An antibody Fv against the SUMO ligase pli1

The surface covered by this antibody Fv lay on pli1, an E3 SUMO-protein ligase from Schizosaccharomyces pombe. It comprised a short helix beginning with a pair of prolines, the segment leading into that helix, and a neighboring loop rich in proline and glycine. All structures and binding effects described here were model predictions, and experiments might show something different.

Target sequence: YSRPFAPVVHSRIRFRKSPFYDILEQFNAPFVVPACVGTRNTISFSFHVTPPALSKLLNDPKQYRVYLFSTPSETIGFGNCLMEFPTPQMELRINNQVAHANYRRLKGKPGTTNPADITDLVSKYAGPPGNNVVIYYMNSTKSYSVVVCFVKVY

Starting Fv: VH: EVQLVESGGGLVQPGGSLRLSCAASGFTFSDYYIHWVRQAPGKGLEWVAYITPWSGYTRYADSVKGRFTISADTSKNTAYLQMNSLRAEDTAVYYCARWRYRAFDIWGQGTLVTVSS VL: DIQMTQSPSSLSASVGDRVTITCRASQSISSYVAWYQQKPGKAPKLLIYKASSLQSGVPSRFSGSRSGTDFTLTISSLQPEDFATYYCQQYDNLPYTFGQGTKVEIK

Predicted complex (target, then binder):
């Protein structure tokens, strides 16, 4: 008689705190990168930098950065999420340029992967079409949720 | 010369609608955020909304969310503020202003909106 | 939301006076505060950005400073064209918020 409930949708991911940066703002709703075993997949989304964030990026580029984060989608409701990319067999492109990131975990240690610093690839204008993220990947055994965040680094 | 010019203000009854325009010249319109800021008579300044003119990303102050819609037409270098369900407290001079990184460096001269029975 | 509490709400001063206007943020913010001048019937004009940086074309008698959550605009020697209303604005986070203004009058 009632509709099946929709799964709880989390608009924000709470990552474990880091001594090296503070997450100030999340630019996009968590974007799901589906599991993909034995095939290649390409997926994309967009984000824009808010006016206060752009001001800080342009005025204080050593302190303020844009990081791309990823965590298993199953964990996003619990807080203290650990940074983990879907697979080492992936490539990020931001505005058609390859991002340089280490997608690999240290052996046996969750949370040892750094977020991707994509700041130098992010548009420094309000202009079109915003910022495009393309993820090429294969052999991800889980779904991952991806967000782009504005951070202050120490 | 870098310039923003507002138009479309006037007298409107409560519950009515009005559309403001903000015409830009002398700079690359699509490179900037365009904001609306309003000032009630004899009062201070209140931020209303912004748009990214090409991509259409928007954000609104809570006081106008759901009633006002900001839009842009990059072929005309013009931003718009559609104001619906107007209330007496919306009475103000409405300014458009541009933003990239140094606060609001260019403002229009404003257009008065009066919401009164 | 970040509230900006500006004081005084008005002041009277003579040409040549040193004028100080203070704006206090309701919470810890960085130096992303601007100051504007507004004359009757005119749009605001940017004076200071990032707490202490002077906008191009603004006379050097205007200066800005920060101490904790207090931001100050100083006019070192008031001129006849400086009689106006002054506003602070935080742009550390949305929504952007302004102080209530300080009217600087002749006397």
């Amino acid at each position: 008689y009632s509709r099946p409930f929709a799964p709880v949708v989390h608009s924000r991911i709470r990552f474990r705190k880091s001594p090296f940066y503070d997450i100030l703002e999340q630019f996009n709703a968590p974007f799901v990168v589906p599991a993909c075993v034995g095939t290649r997949n390409t997926i994309s989304f967009s984000f824009h930098v808010t006016p206060p964030a752009l001001s800080k990026l342009l005025n204080d580029p050593k302190q303020y950065r844009v990081y791309l984060f990823s965590t298993p989608s199953e964990t996003i409701g619990f807080g203290n999420c650990l940074m983990e990319f879907p697979t080492p067999q992936m490539e990020l492109r931001i505005n058609n340029q390859v991002a340089h990131a280490n997608y690999r975990r240290l052996k046996g240690k969750p949370g040892t992967t750094n977020p991707a610093d994509i700041t130098d690839l992010v548009s420094k204008y309000a202009g079109p079409p915003g910022n495009n993220v393309v993820i090429y990947y294969m052999n991800s055994t889980k779904s991952y949720s991806v967000v782009v965040c504005f951070v202050k680094v120490y | 010369e870098v310039q923003l010019v507002e138009s479309g203000g006037g007298l409107v009854q409560p519950g009515g609608s009005l559309r403001l325009s903000c015409a830009a010249s002398g700079f690359t319109f699509s490179d900037y955020y365009i904001h609306w800021v309003r000032q009630a008579p004899g009062k201070g300044l209140e931020w209303v909304a912004y748009i990214t003119p090409w991509s259409g990303y928007t954000r609104y102050a809570d006081s106008v969310k759901g009633r006002f819609t900001i839009s842009a037409d990059t072929s005309k270098n013009t931003a718009y503020l559609q104001m619906n369900s107007l209330r007496a407290e919306d009475t103000a001079v409405y300014y458009c202003a541009r933003w990239r990184y140094r606060a609001f460096d260019i403002w229009g001269q404003g257009t008065l909106v009066t919401v009164s029975s | 939301d970040i509230q900006m509490t500006q004081s005084p709400s008005s002041l009277s001063a003579s040409v040549g006076d040193r004028v100080t206007i203070t704006c206090r943020a309701s919470q810890s913010i960085s130096s992303y505060v601007a100051w504007y001048q507004q004359k009757p019937g005119k749009a605001p004009k940017l004076l200071i950005y990032k707490a202490s940086s002077l906008q191009s074309g603004v006379p050097s008698r205007f200066s800005g400073s920060r101490s904790g959550t207090d931001f100050t605009l100083t006019i070192s020697s008031l001129q006849p064209e400086d009689f106006a209303t002054y506003y602070c604005q935080q742009y550390d986070n949305l929504p952007y918020t302004f102080g209530q203004g300080t009217k600087v009058e002749i006397k």

Binder residues are marked HC (heavy chain) or LC (light chain) and numbered sequentially along each chain; unmarked residues belong to the target. At the start, HC Tyr33 lay against Pro51, Leu54 and Ala126, bridging helix and loop. The light chain met the helix from Pro52 onward and reached Asp60 just beyond it. Each design was made from the current lead, initially this Fv, and compared with it.

The first design combined HC W54Y with LC S30Y and was predicted to destabilize the complex severely. HC Trp54, in CDR-H2, had rested on Pro128 and Pro129, while LC Ser30, in CDR-L1, had grazed Lys56 and Tyr64. One replacement shrank an aromatic side chain and the other introduced one. No reliable pose emerged to show which mattered, and the starting Fv remained the current lead.

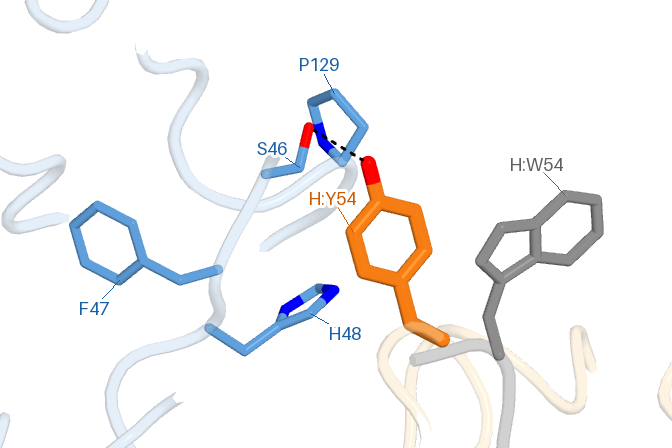
HC W54Y near Ser46, Phe47, His48 and Pro129, with the old binder laid onto the new pose, the old side chain gray, the new one orange and target residues blue. Dashes in these pictures mark polar contacts in a single prediction; some don't hold up in repeat predictions, and the text doesn't count them.

For HC T52Q with LC Y32H, the prediction was essentially no change in affinity. HC Thr52 had only brushed His48 and Ala126, whereas the longer glutamine hydrogen-bonded to His48 and the Ala126 backbone. LC His32 preserved the tyrosine's contact with Lys56 and bond to Asp60, and also touched Ser55. HC Trp54 gained contacts, but HC Tyr50 and HC Asp31 lost their bonds to His48 and Ala126, respectively, suggesting that the target had merely exchanged partners. Neither replacement was kept.

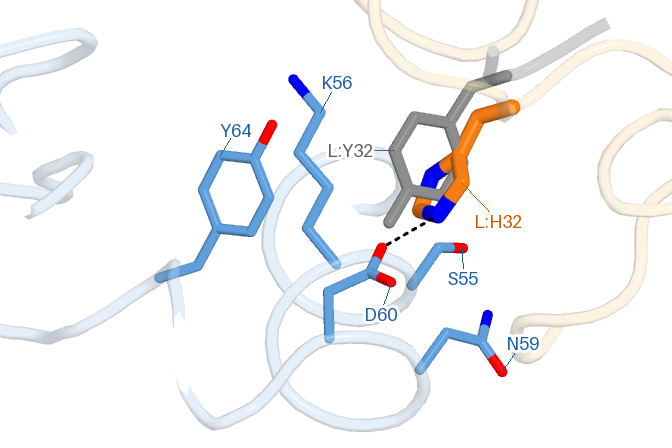
LC Y32H beside Ser55, Lys56, Asn59, Asp60 and Tyr64.

For predicted binding, HC W54Y with HC R100L was slightly beneficial. HC Tyr54 held on to Pro128 but not Pro129. In CDR-H3, HC Arg100 had lain against Leu58 and Tyr125 and bonded to the Lys124 backbone; leucine retained only the Tyr125 contact. These losses did not explain the gain, though leucine may have been cheaper to bury than a flexible, charged arginine. This became the current lead, and its tolerance of HC Tyr54 cast suspicion on LC S30Y in the first design.

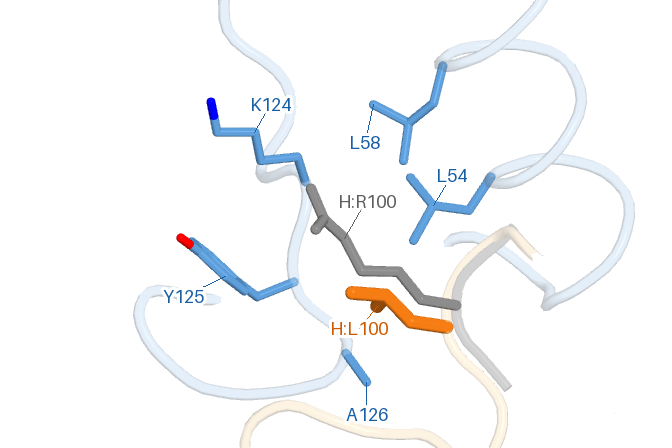
HC R100L beside Leu54, Leu58, Lys124, Tyr125 and Ala126.

Together, HC I34M, HC L100S and HC R102N were predicted to leave binding about the same. HC position 34 made no lasting contact with either side chain. The small HC Ser100 gave up Tyr125, while HC Asn102 formed a hydrogen bond to Asn59 that arginine had not made. Elsewhere, HC Tyr101 gained Leu54, HC His35 left Pro51 and HC Asp31 lost its backbone bond. Gains and losses may have cancelled, and the current lead stood.

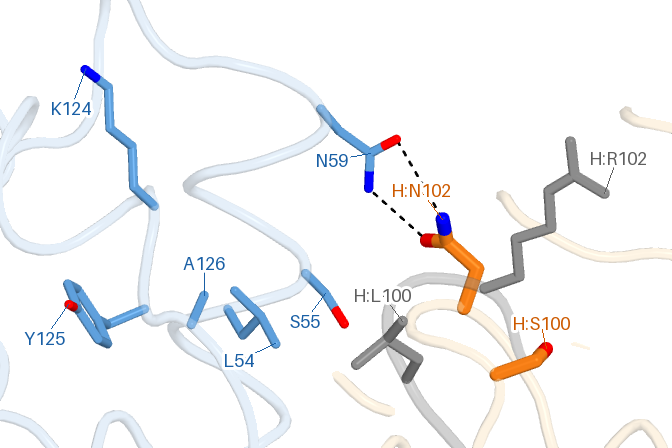
HC L100S and HC R102N with Leu54, Ser55, Asn59 and Tyr125.

Summed up briefly, the prediction for HC D31I, HC Y57Q and LC N93V was much worse. HC Asp31 had touched Tyr125 and bonded backbone to backbone with Ala126, HC Tyr57 had leaned on His48, and LC Asn93 had skimmed Pro52. Removing the ring beside His48 or making polar positions hydrophobic could have hurt, but the new Fv could not be placed with confidence. It was discarded.

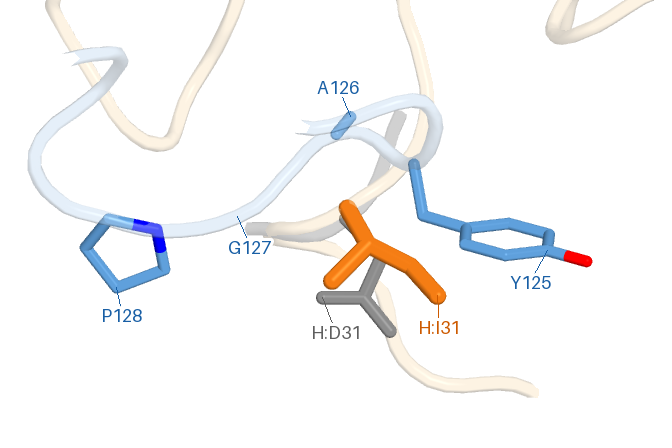
HC D31I beside Tyr125, Ala126, Gly127 and Pro128.

The computation for HC L100N, HC R102N and LC N93D gave tighter binding. HC Asn100 let go of Tyr125, HC Asn102 again bonded to Asn59, and LC Asp93 stayed at the fringe of Pro52. HC Tyr57 gained Phe47 and HC Tyr101 gained Leu54, although CDR-H1 lost its backbone bonds to the target loop. Amides pair well because each can donate and accept hydrogen bonds, but HC R102N had also appeared in a neutral design, so it could not take sole credit. All three replacements entered the current lead.

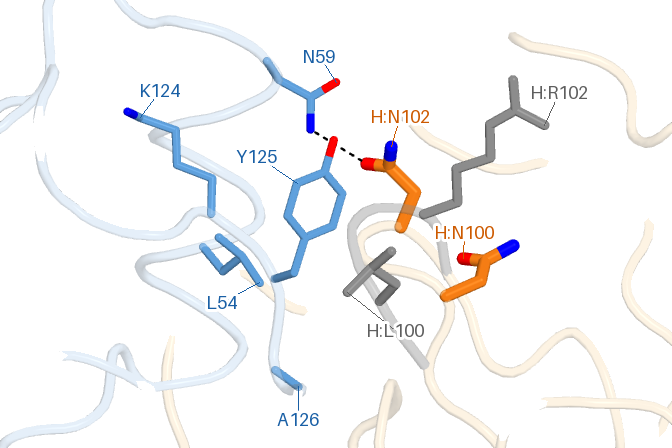
HC L100N and HC R102N with Leu54, Asn59, Lys124, Tyr125 and Ala126.

The modelled outcome of HC D31W, HC Y54W, HC Y101Q and LC Y91L was a greatly destabilized complex. HC Tyr101 had covered Leu54 and Leu58 while its backbone bonded to Ser55, against which LC Tyr91 also sat. HC Asp31 and HC Tyr54 had faced the target loop. Since tryptophan had been tolerated at HC position 54, the lost rings on the helix or the added bulk at HC position 31 were likelier causes. No trustworthy pose settled the matter, and the design was dropped.

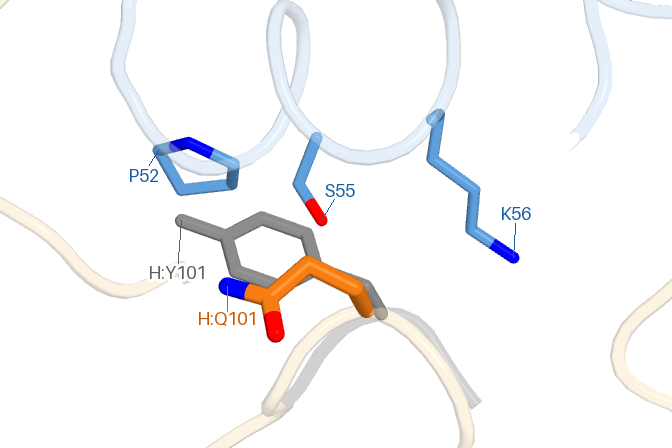
HC Y101Q near Pro52, Ser55 and Lys56, with the old binder laid onto the new pose.

Next came HC N100S, LC S28D and LC S31N, with no appreciable change in predicted affinity. None of these positions held a steady contact before or after, which probably explained why exchanging small polar residues mattered so little. HC Thr52 settled against Ala126 and HC Tyr101 against Tyr125, but the current lead was retained.

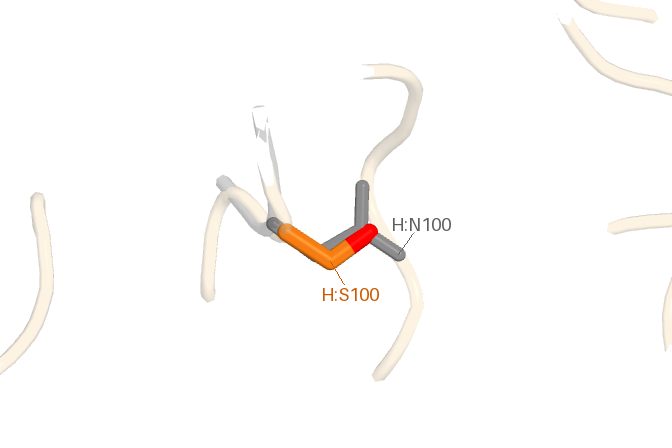
HC N100S, with no target residue near enough to be drawn.

For modelled binding, the combination of HC D31N, HC Y33V and LC Y91L was strongly detrimental. HC Asp31 had made only glancing contacts, but HC Tyr33 had bonded to the Val49 backbone and nestled among Thr50, Pro51, Leu54 and Ala126. Valine has neither the reach nor the hydroxyl for that role. However, LC Y91L again removed the ring beside Ser55, and no dependable pose was found, so the blame could not be divided. Nothing was carried forward.

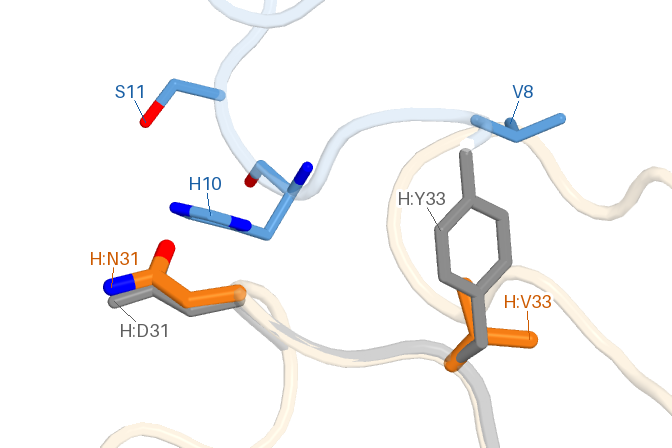
HC Y33V and HC D31N near Val8, His10 and Ser11, with the old binder laid onto the new pose.

Pairing HC N100S with LC Y96F was predicted to leave binding largely unchanged. HC position 100 remained out of steady contact. LC Phe96 lay on Pro51 and Pro52 just as tyrosine had, suggesting that the ring mattered more than its hydroxyl against these nonpolar prolines. CDR-H1 regained its backbone bonds and LC Tyr32 left Ser55. The current lead stayed.

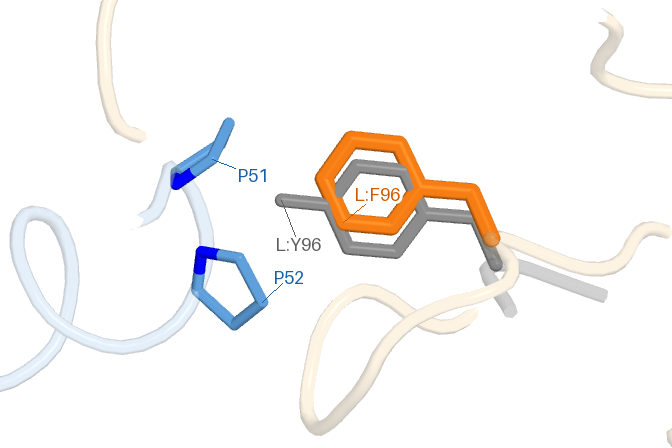
LC Y96F beside Pro51 and Pro52.

In short, the prediction for HC N100S with LC S28D, LC S30N, LC S31N and LC K50R was slightly better. LC Lys50 had simply rested on Asn59; arginine, with its broad guanidinium group, added a hydrogen bond there and a salt bridge to Asp60. LC Asn30 came within light touch of Asp60 and Tyr64. The other three replacements made no stable contact and had been neutral together earlier, which pointed toward LC S30N, LC K50R or their combination with the rest. All five passed into the current lead.

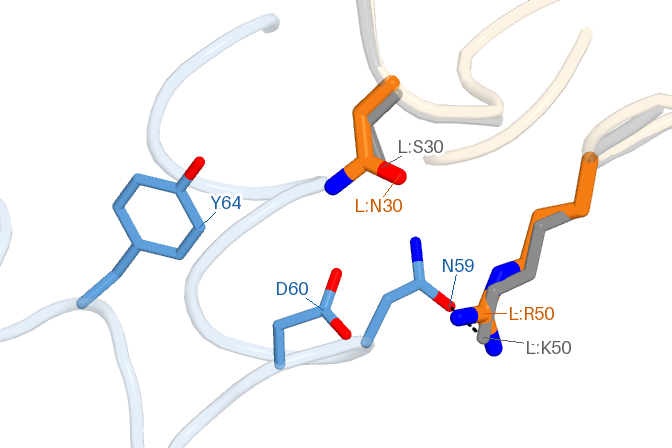
LC K50R and LC S30N beside Asn59, Asp60 and Tyr64.

Computed binding for HC S30Q was practically unaltered. Serine had hovered by Ala126, Gly127 and Pro128, and the longer glutamine settled onto Pro128. Its neighbor HC Asp31, however, lost both its packing and its hydrogen bond with Tyr125, perhaps offsetting the gain. The replacement was not kept.

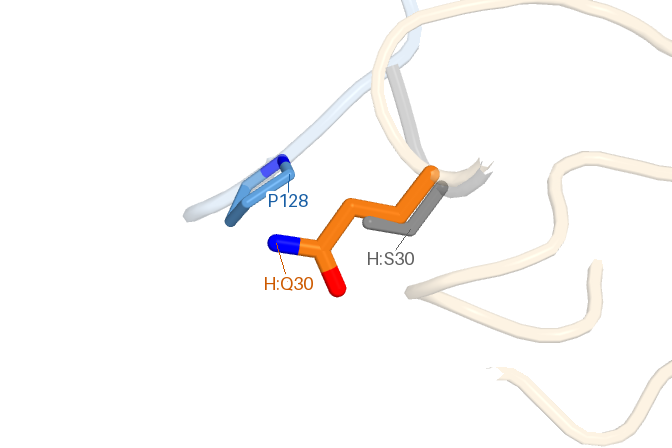
HC S30Q beside Pro128.

The reversion LC R50K left the predicted stability of the complex about the same. Lysine lost the arginine's hydrogen bond and salt bridge and scarcely reached Asn59, which HC Tyr101 now touched. This single replacement suggested that the arginine's bonds added little net benefit, possibly because water competes well for such polar groups. The current lead kept LC Arg50.

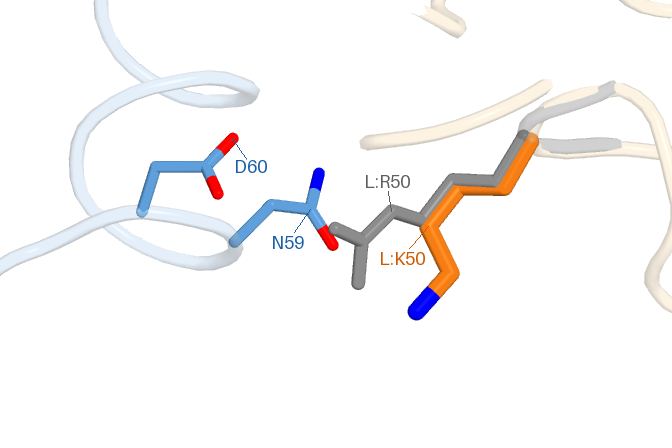
LC R50K beside Asn59 and Asp60.

For HC T52S with HC S55T, the predicted outcome was no real change in affinity. HC Ser52 brushed His48 and Ala126 as threonine had, while HC Thr55 bonded to His48 from a previously unengaged position. HC Tyr54 gained a bond to the Pro129 backbone, but HC Asp31 lost Tyr125 and LC Arg50 lost its salt bridge. This looked like another even trade, and it was not adopted.

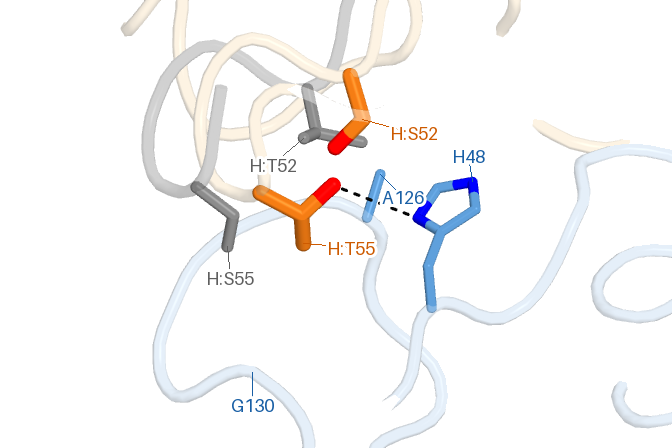
HC T52S and HC S55T with His48, Ala126 and Gly130.

The best design overall was therefore the eleventh. Relative to the start, it carried W54Y, R100S and R102N in the HC, and S28D, S30N, S31N, K50R and N93D in the LC. It was predicted to bind far better than the starting Fv, although its interface was modelled with only moderate confidence.

Final Fv: VH: EVQLVESGGGLVQPGGSLRLSCAASGFTFSDYYIHWVRQAPGKGLEWVAYITPYSGYTRYADSVKGRFTISADTSKNTAYLQMNSLRAEDTAVYYCARWSYNAFDIWGQGTLVTVSS VL: DIQMTQSPSSLSASVGDRVTITCRASQDINNYVAWYQQKPGKAPKLLIYRASSLQSGVPSRFSGSRSGTDFTLTISSLQPEDFATYYCQQYDDLPYTFGQGTKVEIK

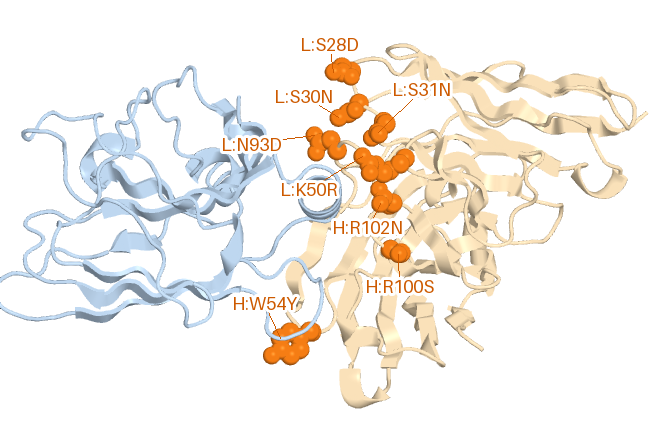
The whole final complex, with the target pale blue, the binder pale orange and side chains that differ from the start as orange spheres.

Overall, the predictions favored aromatic side chains across this site: HC Tyr33 between helix and loop, HC Tyr50 and HC Tyr57 around His48, HC Tyr101 on Leu58 and LC Tyr91 on Ser55. Tyrosine or tryptophan served at HC position 54, and tyrosine or phenylalanine at LC position 96, each facing prolines. Polar partners completed the interface, with LC Asp92 at Lys56, HC Asn102 at Asn59 and LC Tyr32 at Asp60. LC position 50 accepted lysine or arginine, and HC position 100 needed no large side chain.

The predictions disfavored designs that removed the rings of HC Tyr33, HC Tyr57, HC Tyr101 or LC Tyr91, or put bulky hydrophobic residues at HC position 31 or LC position 30, though none of those changes was tested alone. They favored preserving the aromatic core while adjusting its polar rim, where an extra hydrogen bond did not by itself ensure a gain.